Substitutions in a nanobody against tubulin-specific chaperone A

The starting design is a 124-residue nanobody lying across helices of tubulin-specific chaperone A from seed plants. All structures and binding effects here are computed, and none has been measured.

Target: MEGIMATIRNLKIKTSTCKRIIKEFHSYEKEVEREAAKTADMKEKGADPYDLKQQENVLAESRMMIPDCRKRLEASLADLKGTLAELEESNQKEGPEIEDARSTTAEVDNFFQTTEG

Starting nanobody: QVQLVESGGGLVQPGGSLRLSCAASGFTFNRVIMNWVRQPPGKGLEWVSGINPRGSPATYADSVEGRFTIIRDNDKKMVYLQMTSLKTEDTAVYYCAREDPFDFALLLDLSAVEGQGTQVTVSS

Predicted complex (target, then binder):
């Protein structure tokens, strides 16, 4: 009982981590969109070449956050799936935490499928 | 030594506002994601909000989105949480926490916190 309750608590934490990282990914997408628009506007208006180069570096850094975030989500999903499998092997197949973890797993799997492009 | 010092908590009525502060030292502040997490009475830690090293983008848990705003000041090594439209469900001890986006060993871990926290109590 106590070992199962600790594993369920860990399941809740890992479920929340996956949900948080998905939100971060969408926020990074919006950041890239804003920085790309700013870079395009600076080019259109003939901005100083030094200022444009600095802005291009900011945009490049913003774009790199996306694959890094994807790597974090992959690791977090593997961790969540492992914890869920541990509970299923212990014949713990029901409960709100387990259903949330399953739903979140499906959401992340769909996320990877739709963002592979 | 890493130090995170939270302040600004207090007792407010539902619908009220508070601003929490977090003073940071002992690490490269402008390299890390800063987060707010909270611990409601008798519950575990839950993530509230996060903000990237440059101060954008910010992210929020569904339960606080539209009501809370996270801000950072890298020159002063401060993180703030502006809370509005407070609900009794927001009653908790609030902590700030760091996460290094380039060091997987420093991913946000909701099993432990580094600061003392600041108590927010929303009650009529």
């Amino acid at each position: 009982m106590e070992g199962i309750m600790a594993t369920i608590r860990n399941l809740k934490i890992k479920t929340s981590t996956c949900k948080r990282i998905i939100k971060e990914f969408h926020s990074y997408e919006k950041e890239v969109e804003r920085e790309a628009a700013k870079t395009a506007d600076m080019k259109e208006k003939g901005a100083d070449p030094y200022d444009l180069k600095q802005q291009e570096n900011v945009l490049a850094e913003s774009r790199m956050m996306i694959p890094d975030c994807r790597k974090r989500l992959e690791a977090s999903l593997a961790d969540l799936k492992g914890t869920l499998a541990e509970l299923e092997e212990s014949n713990q197949k029901e409960g709100p935490e387990i259903e949330d973890a399953r739903s979140t797993t499906a959401e992340v799997d769909n996320f990877f499928q739709t963002t592979e492009g | 030594q890493v130090q995170l010092v939270e302040s600004g908590g207090g007792l407010v009525q539902p619908g009220g506002s508070l601003r929490l502060s977090c003073a940071a030292s002992g690490f490269t502040f402008n390299r890390v994601i800063m987060n707010w997490v909270r611990q409601p009475p008798g519950k575990g830690l839950e993530w509230v909000s996060g903000i990237n090293p440059r101060g954008s983008p910010a992210t929020y848990a569904d339960s606080v989105e539209g009501r809370f705003t996270i801000i950072r000041d890298n020159d002063k090594k401060m993180v703030y949480l502006q809370m509005t439209s407070l609900k009794t469900e927001d009653t908790a001890v609030y902590y700030c926490a760091r996460e290094d986006p380039f060091d997987f060993a420093l991913l946000l871990d909701l099993s432990a916190v580094e600061g003392q926290g600041t108590q927010v109590t929303v009650s009529s």

Numbering is sequential along each chain, with no antibody scheme. Nanobody residues 52 to 57 sit near target Tyr28 and Glu31, while the nanobody's Asp62 and Glu65 form salt bridges with target Lys23. Its long third loop, from Glu99 onward, covers target Arg20, Met65 and Arg72. Each round modifies the parent, meaning the best design so far.

Round 1 combines P53L, A105P and S111F, and predicted binding is essentially unchanged. Phe111 gains packing on target Ile13, Leu53 grazes target Met65, and Pro105 finds no lasting partner. Meanwhile the binder's Asn52 loses its hydrogen bond to target Tyr28, so gains and losses may cancel. The parent stays.

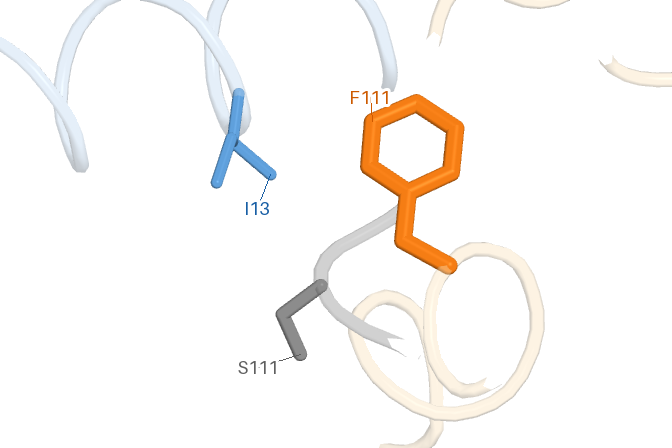
S111F beside target Ile13, with the old binder laid onto the new pose, the old side chain gray, the new one orange and the target's residues blue. Each close-up shows one of several predicted models, with close polar atoms joined by dashes; the description keeps to bonds found in a majority of the models.

Round 2 makes E99F, which is predicted to be deleterious. Glu99 forms salt bridges with target Arg20 and Arg72, and with phenylalanine there the model cannot place the nanobody reliably. Pairing with two arginines apparently outweighs any repulsion from nearby target Glu24.

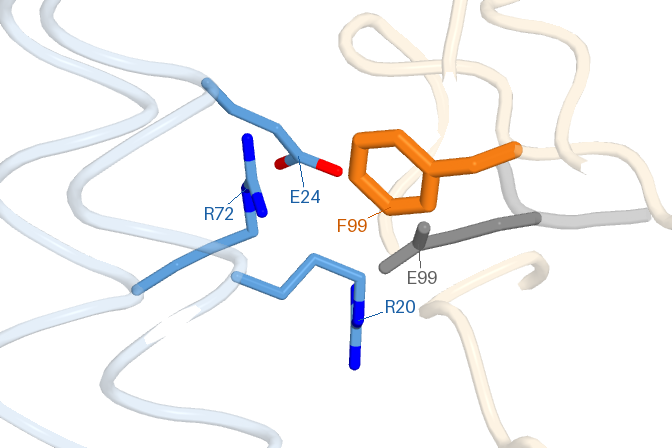
E99F with target Arg20, Glu24 and Arg72.

Round 3 tries R54K, and predicted affinity falls. Arg54 has a salt bridge to target Glu61 and a hydrogen bond to target Ser62, whereas the variant has no dependable pose. Lysine keeps the charge, so arginine's reach or its extra hydrogen bond donors probably matter.

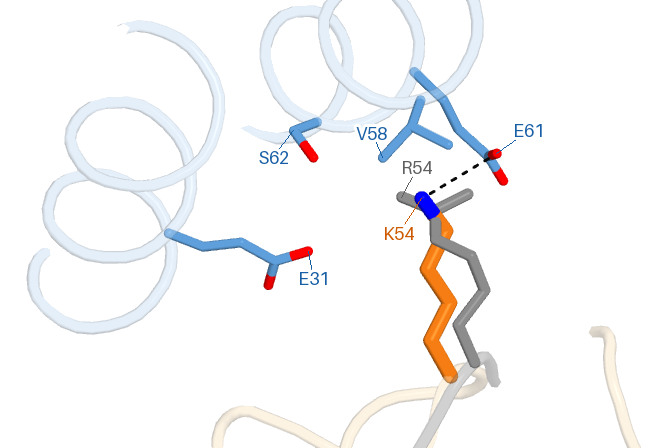
R54K with target Glu31, Val58, Glu61 and Ser62.

In round 4, P101Q, F104M and L110T are together predicted to impair binding. In the parent, Pro101 rests on target Met65, Phe104 lies against target Arg72, and Leu110 brushes target Ile13. Losing a rigid proline and an aromatic ring could loosen the loop, but the variant's placement is too uncertain to tell.

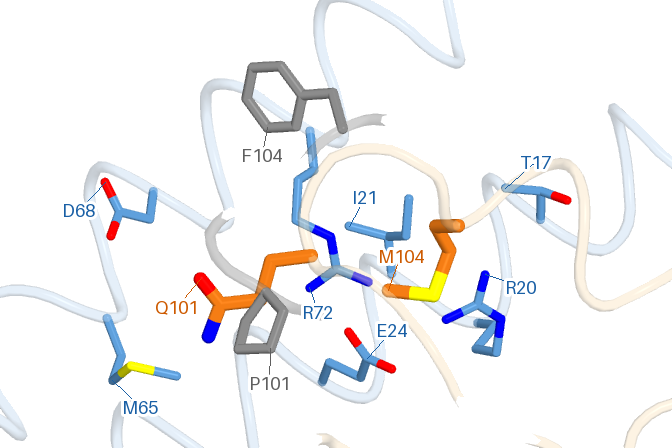
F104M and P101Q laid onto the parent's pose, near target Arg20, Met65, Asp68 and Arg72.

Round 5 brings N52F, P57A and A105S, a set predicted to be neutral. Phe52 trades a hydrogen bond to target Tyr28 for packing against target Glu24, Ser27 and Tyr28. Ala57 only skims the surface that proline covered, and Ser105 has no stable contact. The larger side chain may offset the smaller one, and none of the three is kept.

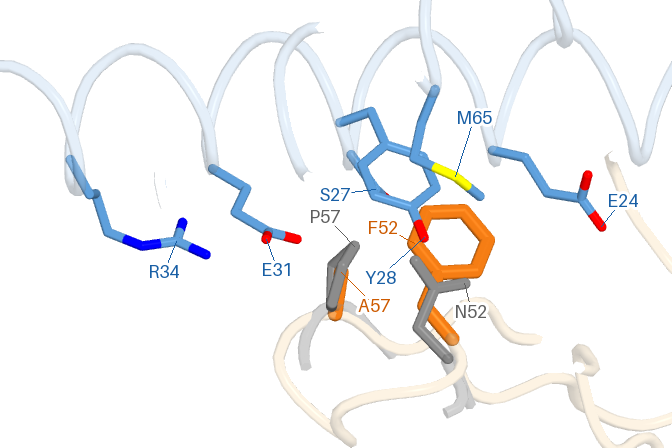
N52F and P57A with target Glu24, Ser27, Tyr28 and Glu31.

With I33L, E99D and L110M in round 6, predicted binding is sharply reduced. No convincing pose emerges. The binder's Ile33 and Leu110 hardly meet the target, so suspicion falls on Asp99, which may be too short to bridge both target arginines. The substitutions are not separated, however.

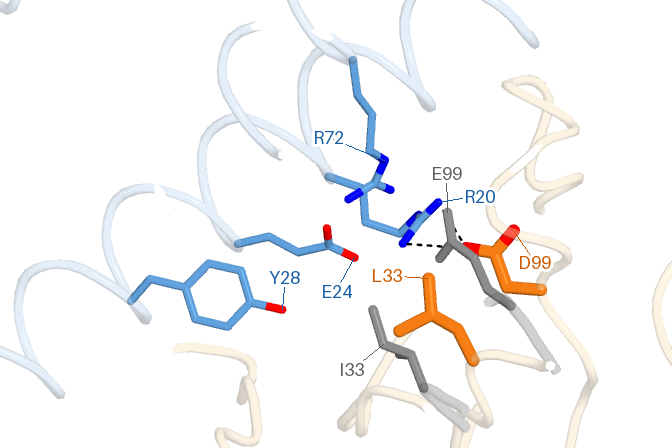
E99D and I33L with target Arg20, Glu24, Tyr28 and Arg72.

Round 7 makes L108Y, and predicted affinity rises. Leu108 packs only against target Arg20. Tyr108 reaches target Thr17, Ile21, Ala75 and Ser76 and hydrogen bonds to the backbone of that serine, while its own backbone bonds to target Arg20. A broad ring with a polar tip seems to suit this partly polar surface. This variant becomes the parent.

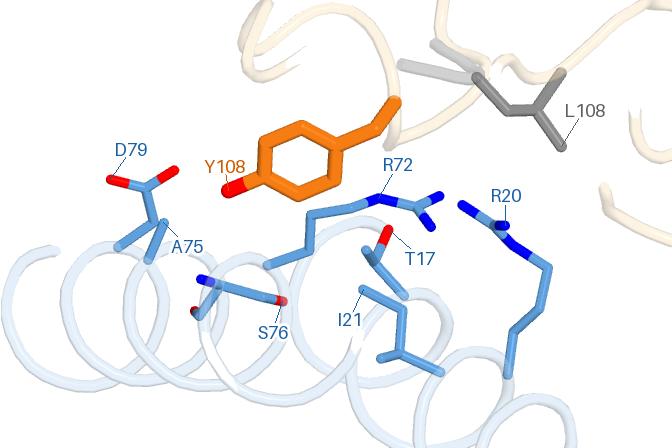
L108Y with target Thr17, Arg20, Ile21, Ala75 and Ser76.

Round 8 combines P57A, A105E and L110P and is predicted to be beneficial. The pose shifts. Where Ala105 had no partner, Glu105 lies on target Ile13 and forms a salt bridge with target Lys14, despite the like charge of target Asp79 nearby. Ala57 touches target Tyr28 as well as Ser27, while Pro110 gives up leucine's contact with target Arg20. The new charge pair is a plausible contributor, though it is not isolated. All three carry forward.

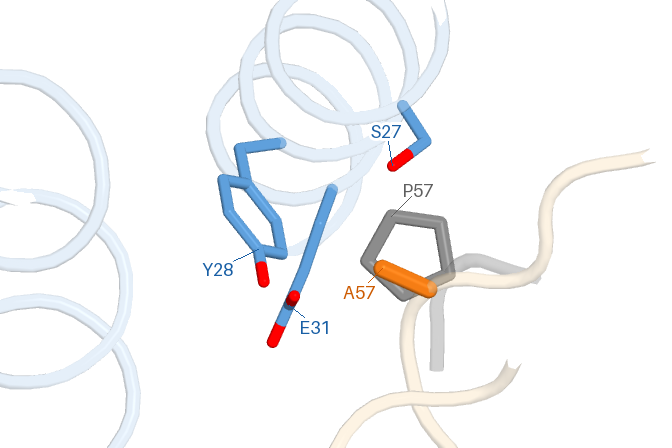
P57A with target Ser27, Tyr28 and Glu31, the old binder laid onto the new pose.

Round 9, with T59E, F104D and E105V, gives a design much less likely to bind, by the model. It has no reliable pose, so only the old contacts offer clues. Valine cannot keep the salt bridge to target Lys14, Asp104 removes a ring from target Arg72, and Glu59 puts an acid where threonine touches target Lys23 and Glu24.

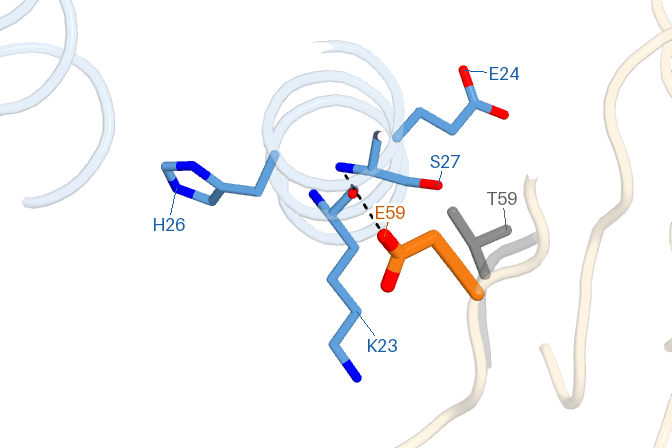
T59E with target Lys23, Glu24, His26 and Ser27.

Round 10 tries S56R, which is predicted to impair binding. Arg56 gains a salt bridge with target Glu35 but loses serine's hydrogen bond and packing with target Glu31. The third loop also loses packing on target Arg72 and Ile13. A small polar residue seems to seat the nanobody better here.

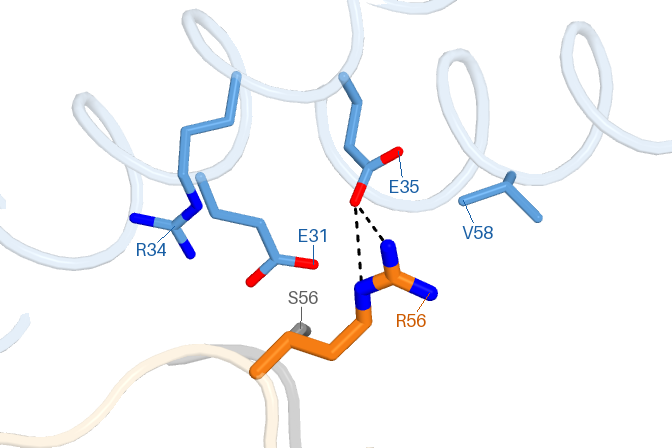
S56R with target Glu31, Arg34, Glu35 and Val58.

Round 11 introduces A58L, T59E and L107Y, and predicted affinity falls steeply. The model finds no trustworthy pose. Bulkier side chains replace Ala58, at the edge of target Ser27, and Leu107, against target Arg20. T59E now appears in two large losses, which suggests repulsion from target Glu24 without proving it.

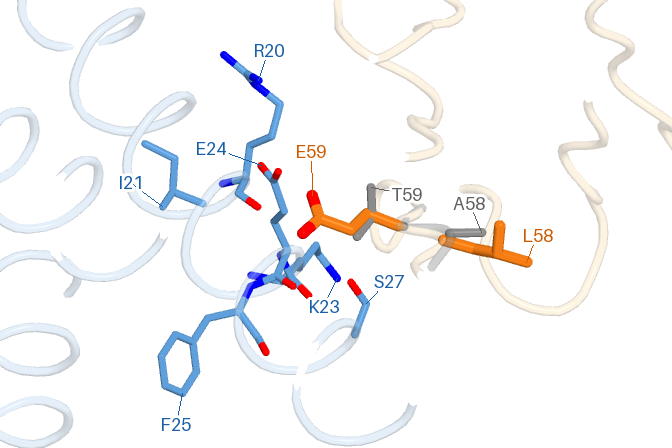
T59E and A58L laid onto the parent's pose, near target Lys23, Glu24 and Ser27.

In round 12, F102Y, F104D and L107I are predicted to improve binding. Asp104 replaces packing on target Arg72 with a salt bridge and keeps the backbone hydrogen bond to target Arg20. Ile107 rests on target Arg20 as leucine did, and position 102 still has no stable contact. The charge pair is the likeliest explanation, and it suggests that F104D alone does not explain round 9. All three join the parent.

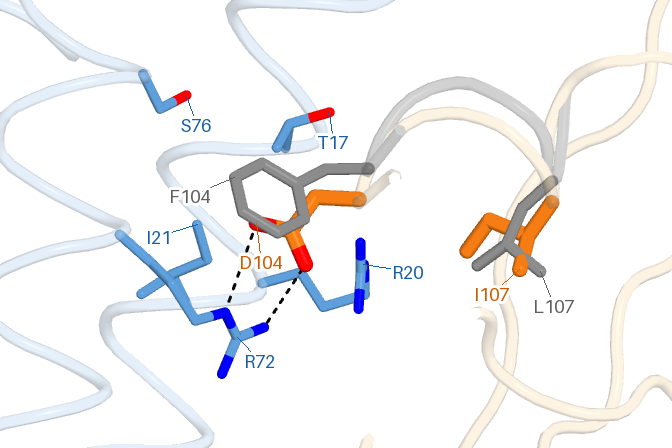
F104D and L107I with target Thr17, Arg20, Ile21, Arg72 and Ser76.

Round 13 makes N52Y, E105L and Y108N, a combination predicted to be strongly deleterious. In this parent, Asn52 lies against target Tyr28 and hydrogen bonds to target Glu31, Glu105 pairs with target Lys14, and Tyr108 now rests on target Ile13 and Ser16. The variant cannot be placed with confidence, and disturbing any of these could contribute.

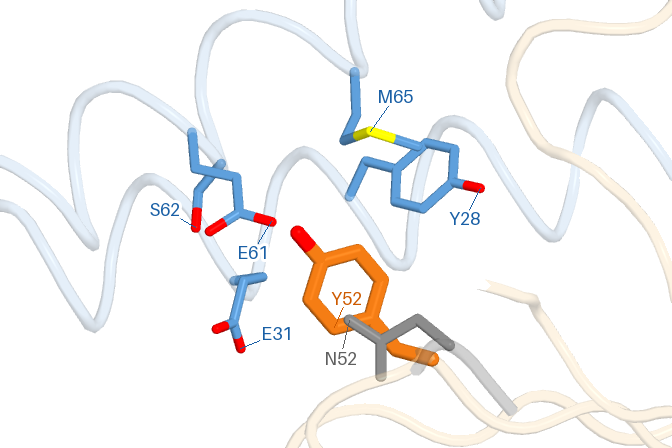
N52Y with target Tyr28, Glu31, Glu61, Ser62 and Met65.

With D104F, E105P and Y108L in round 14, predicted binding is reduced. Phe104 packs against target Arg72 and Ala75 in place of the salt bridge, Pro105 loses target Ile13 and Lys14, and Leu108 scarcely reaches target Ile13 and Ser16. New hydrogen bonds from binder Pro101 and Tyr102 apparently do not compensate.

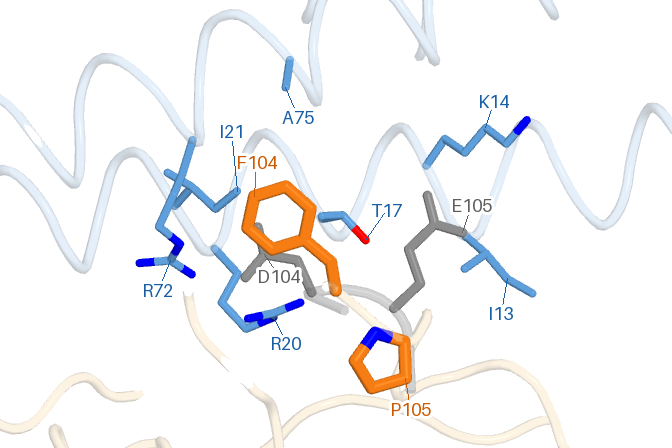
D104F and E105P with target Ile13, Lys14, Arg20, Arg72 and Ala75.

Round 15 combines R54Q, S56G and A57R, and predicted affinity falls. Arg54, by now paired with target Glu31 and Glu35, gives way to a glutamine with no lasting contact. Gly56 loses the hydrogen bonds to target Glu31 and Arg34. Arg57 adds hydrogen bonds to target Ser27 and Tyr28, but these seem a poor exchange for the hold on the acidic patch.

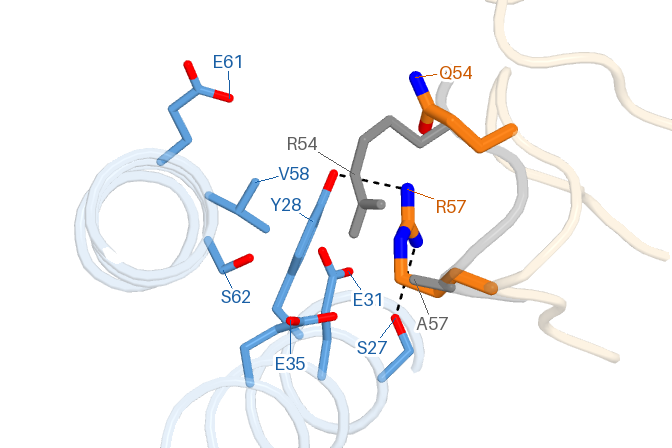
A57R and R54Q with target Ser27, Tyr28, Glu31 and Glu35.

Round 16 brings S56R, D104Q and Y108N, leaving the nanobody far less likely to bind, by the model. Arg56 again trades the hydrogen bond to target Glu31 for a salt bridge to target Glu35. Gln104 loses both target arginines, and Asn108 keeps only target Ile13. Binder Glu99 also lets go of target Arg72, so the loss of both salt bridges to that residue may explain part of the drop.

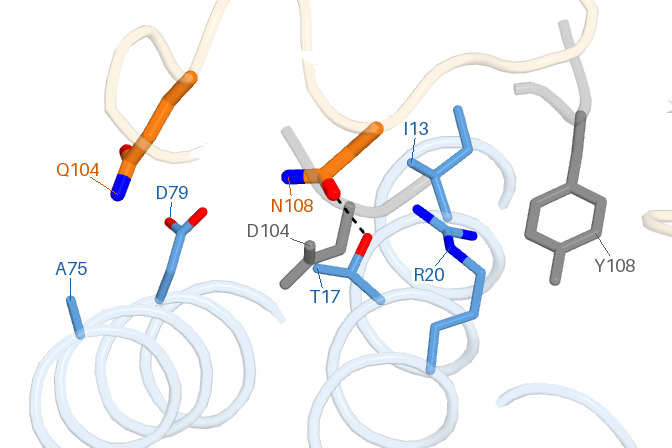
D104Q and Y108N with target Ile13, Thr17, Arg20, Ala75 and Asp79, the old binder laid onto the new pose.

The best design is the one from round 12, carrying P57A, F102Y, F104D, A105E, L107I, L108Y and L110P. Its predicted binding is greatly improved over the start, and its interface is modelled with confidence.

Final nanobody: QVQLVESGGGLVQPGGSLRLSCAASGFTFNRVIMNWVRQPPGKGLEWVSGINPRGSAATYADSVEGRFTIIRDNDKKMVYLQMTSLKTEDTAVYYCAREDPYDDELIYDPSAVEGQGTQVTVSS

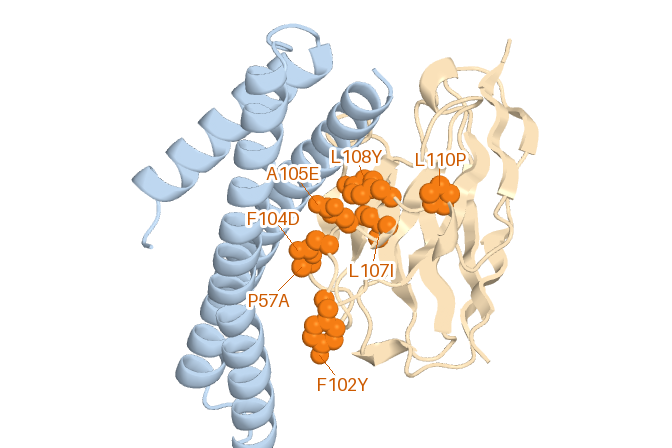
The whole final complex, with the target pale blue, the binder pale orange and side chains that differ from the start as orange spheres.

The predictions favor a binder that matches this target's charged patches. On the basic side, that means Glu99 and Asp104 facing target Arg20 and Arg72, Glu105 facing target Lys14, and the untested Asp62 and Glu65 facing target Lys23. On the acidic side, they favor Arg54 against target Glu31 and Glu35, with a small hydrogen bonding serine at 56. Packing comes from binder Trp47, Asn52, Ala57, Thr59, Ile107 and Tyr108, and that tyrosine is the only gain shown by a single substitution.

The predictions argue against phenylalanine at binder position 99, lysine at 54 and arginine at 56, each tested alone. Less certainly, because they come in combinations, they also disfavor a shorter acid at 99, an acid at 59, a smaller residue at 108, and removing the charge at 104 or 105.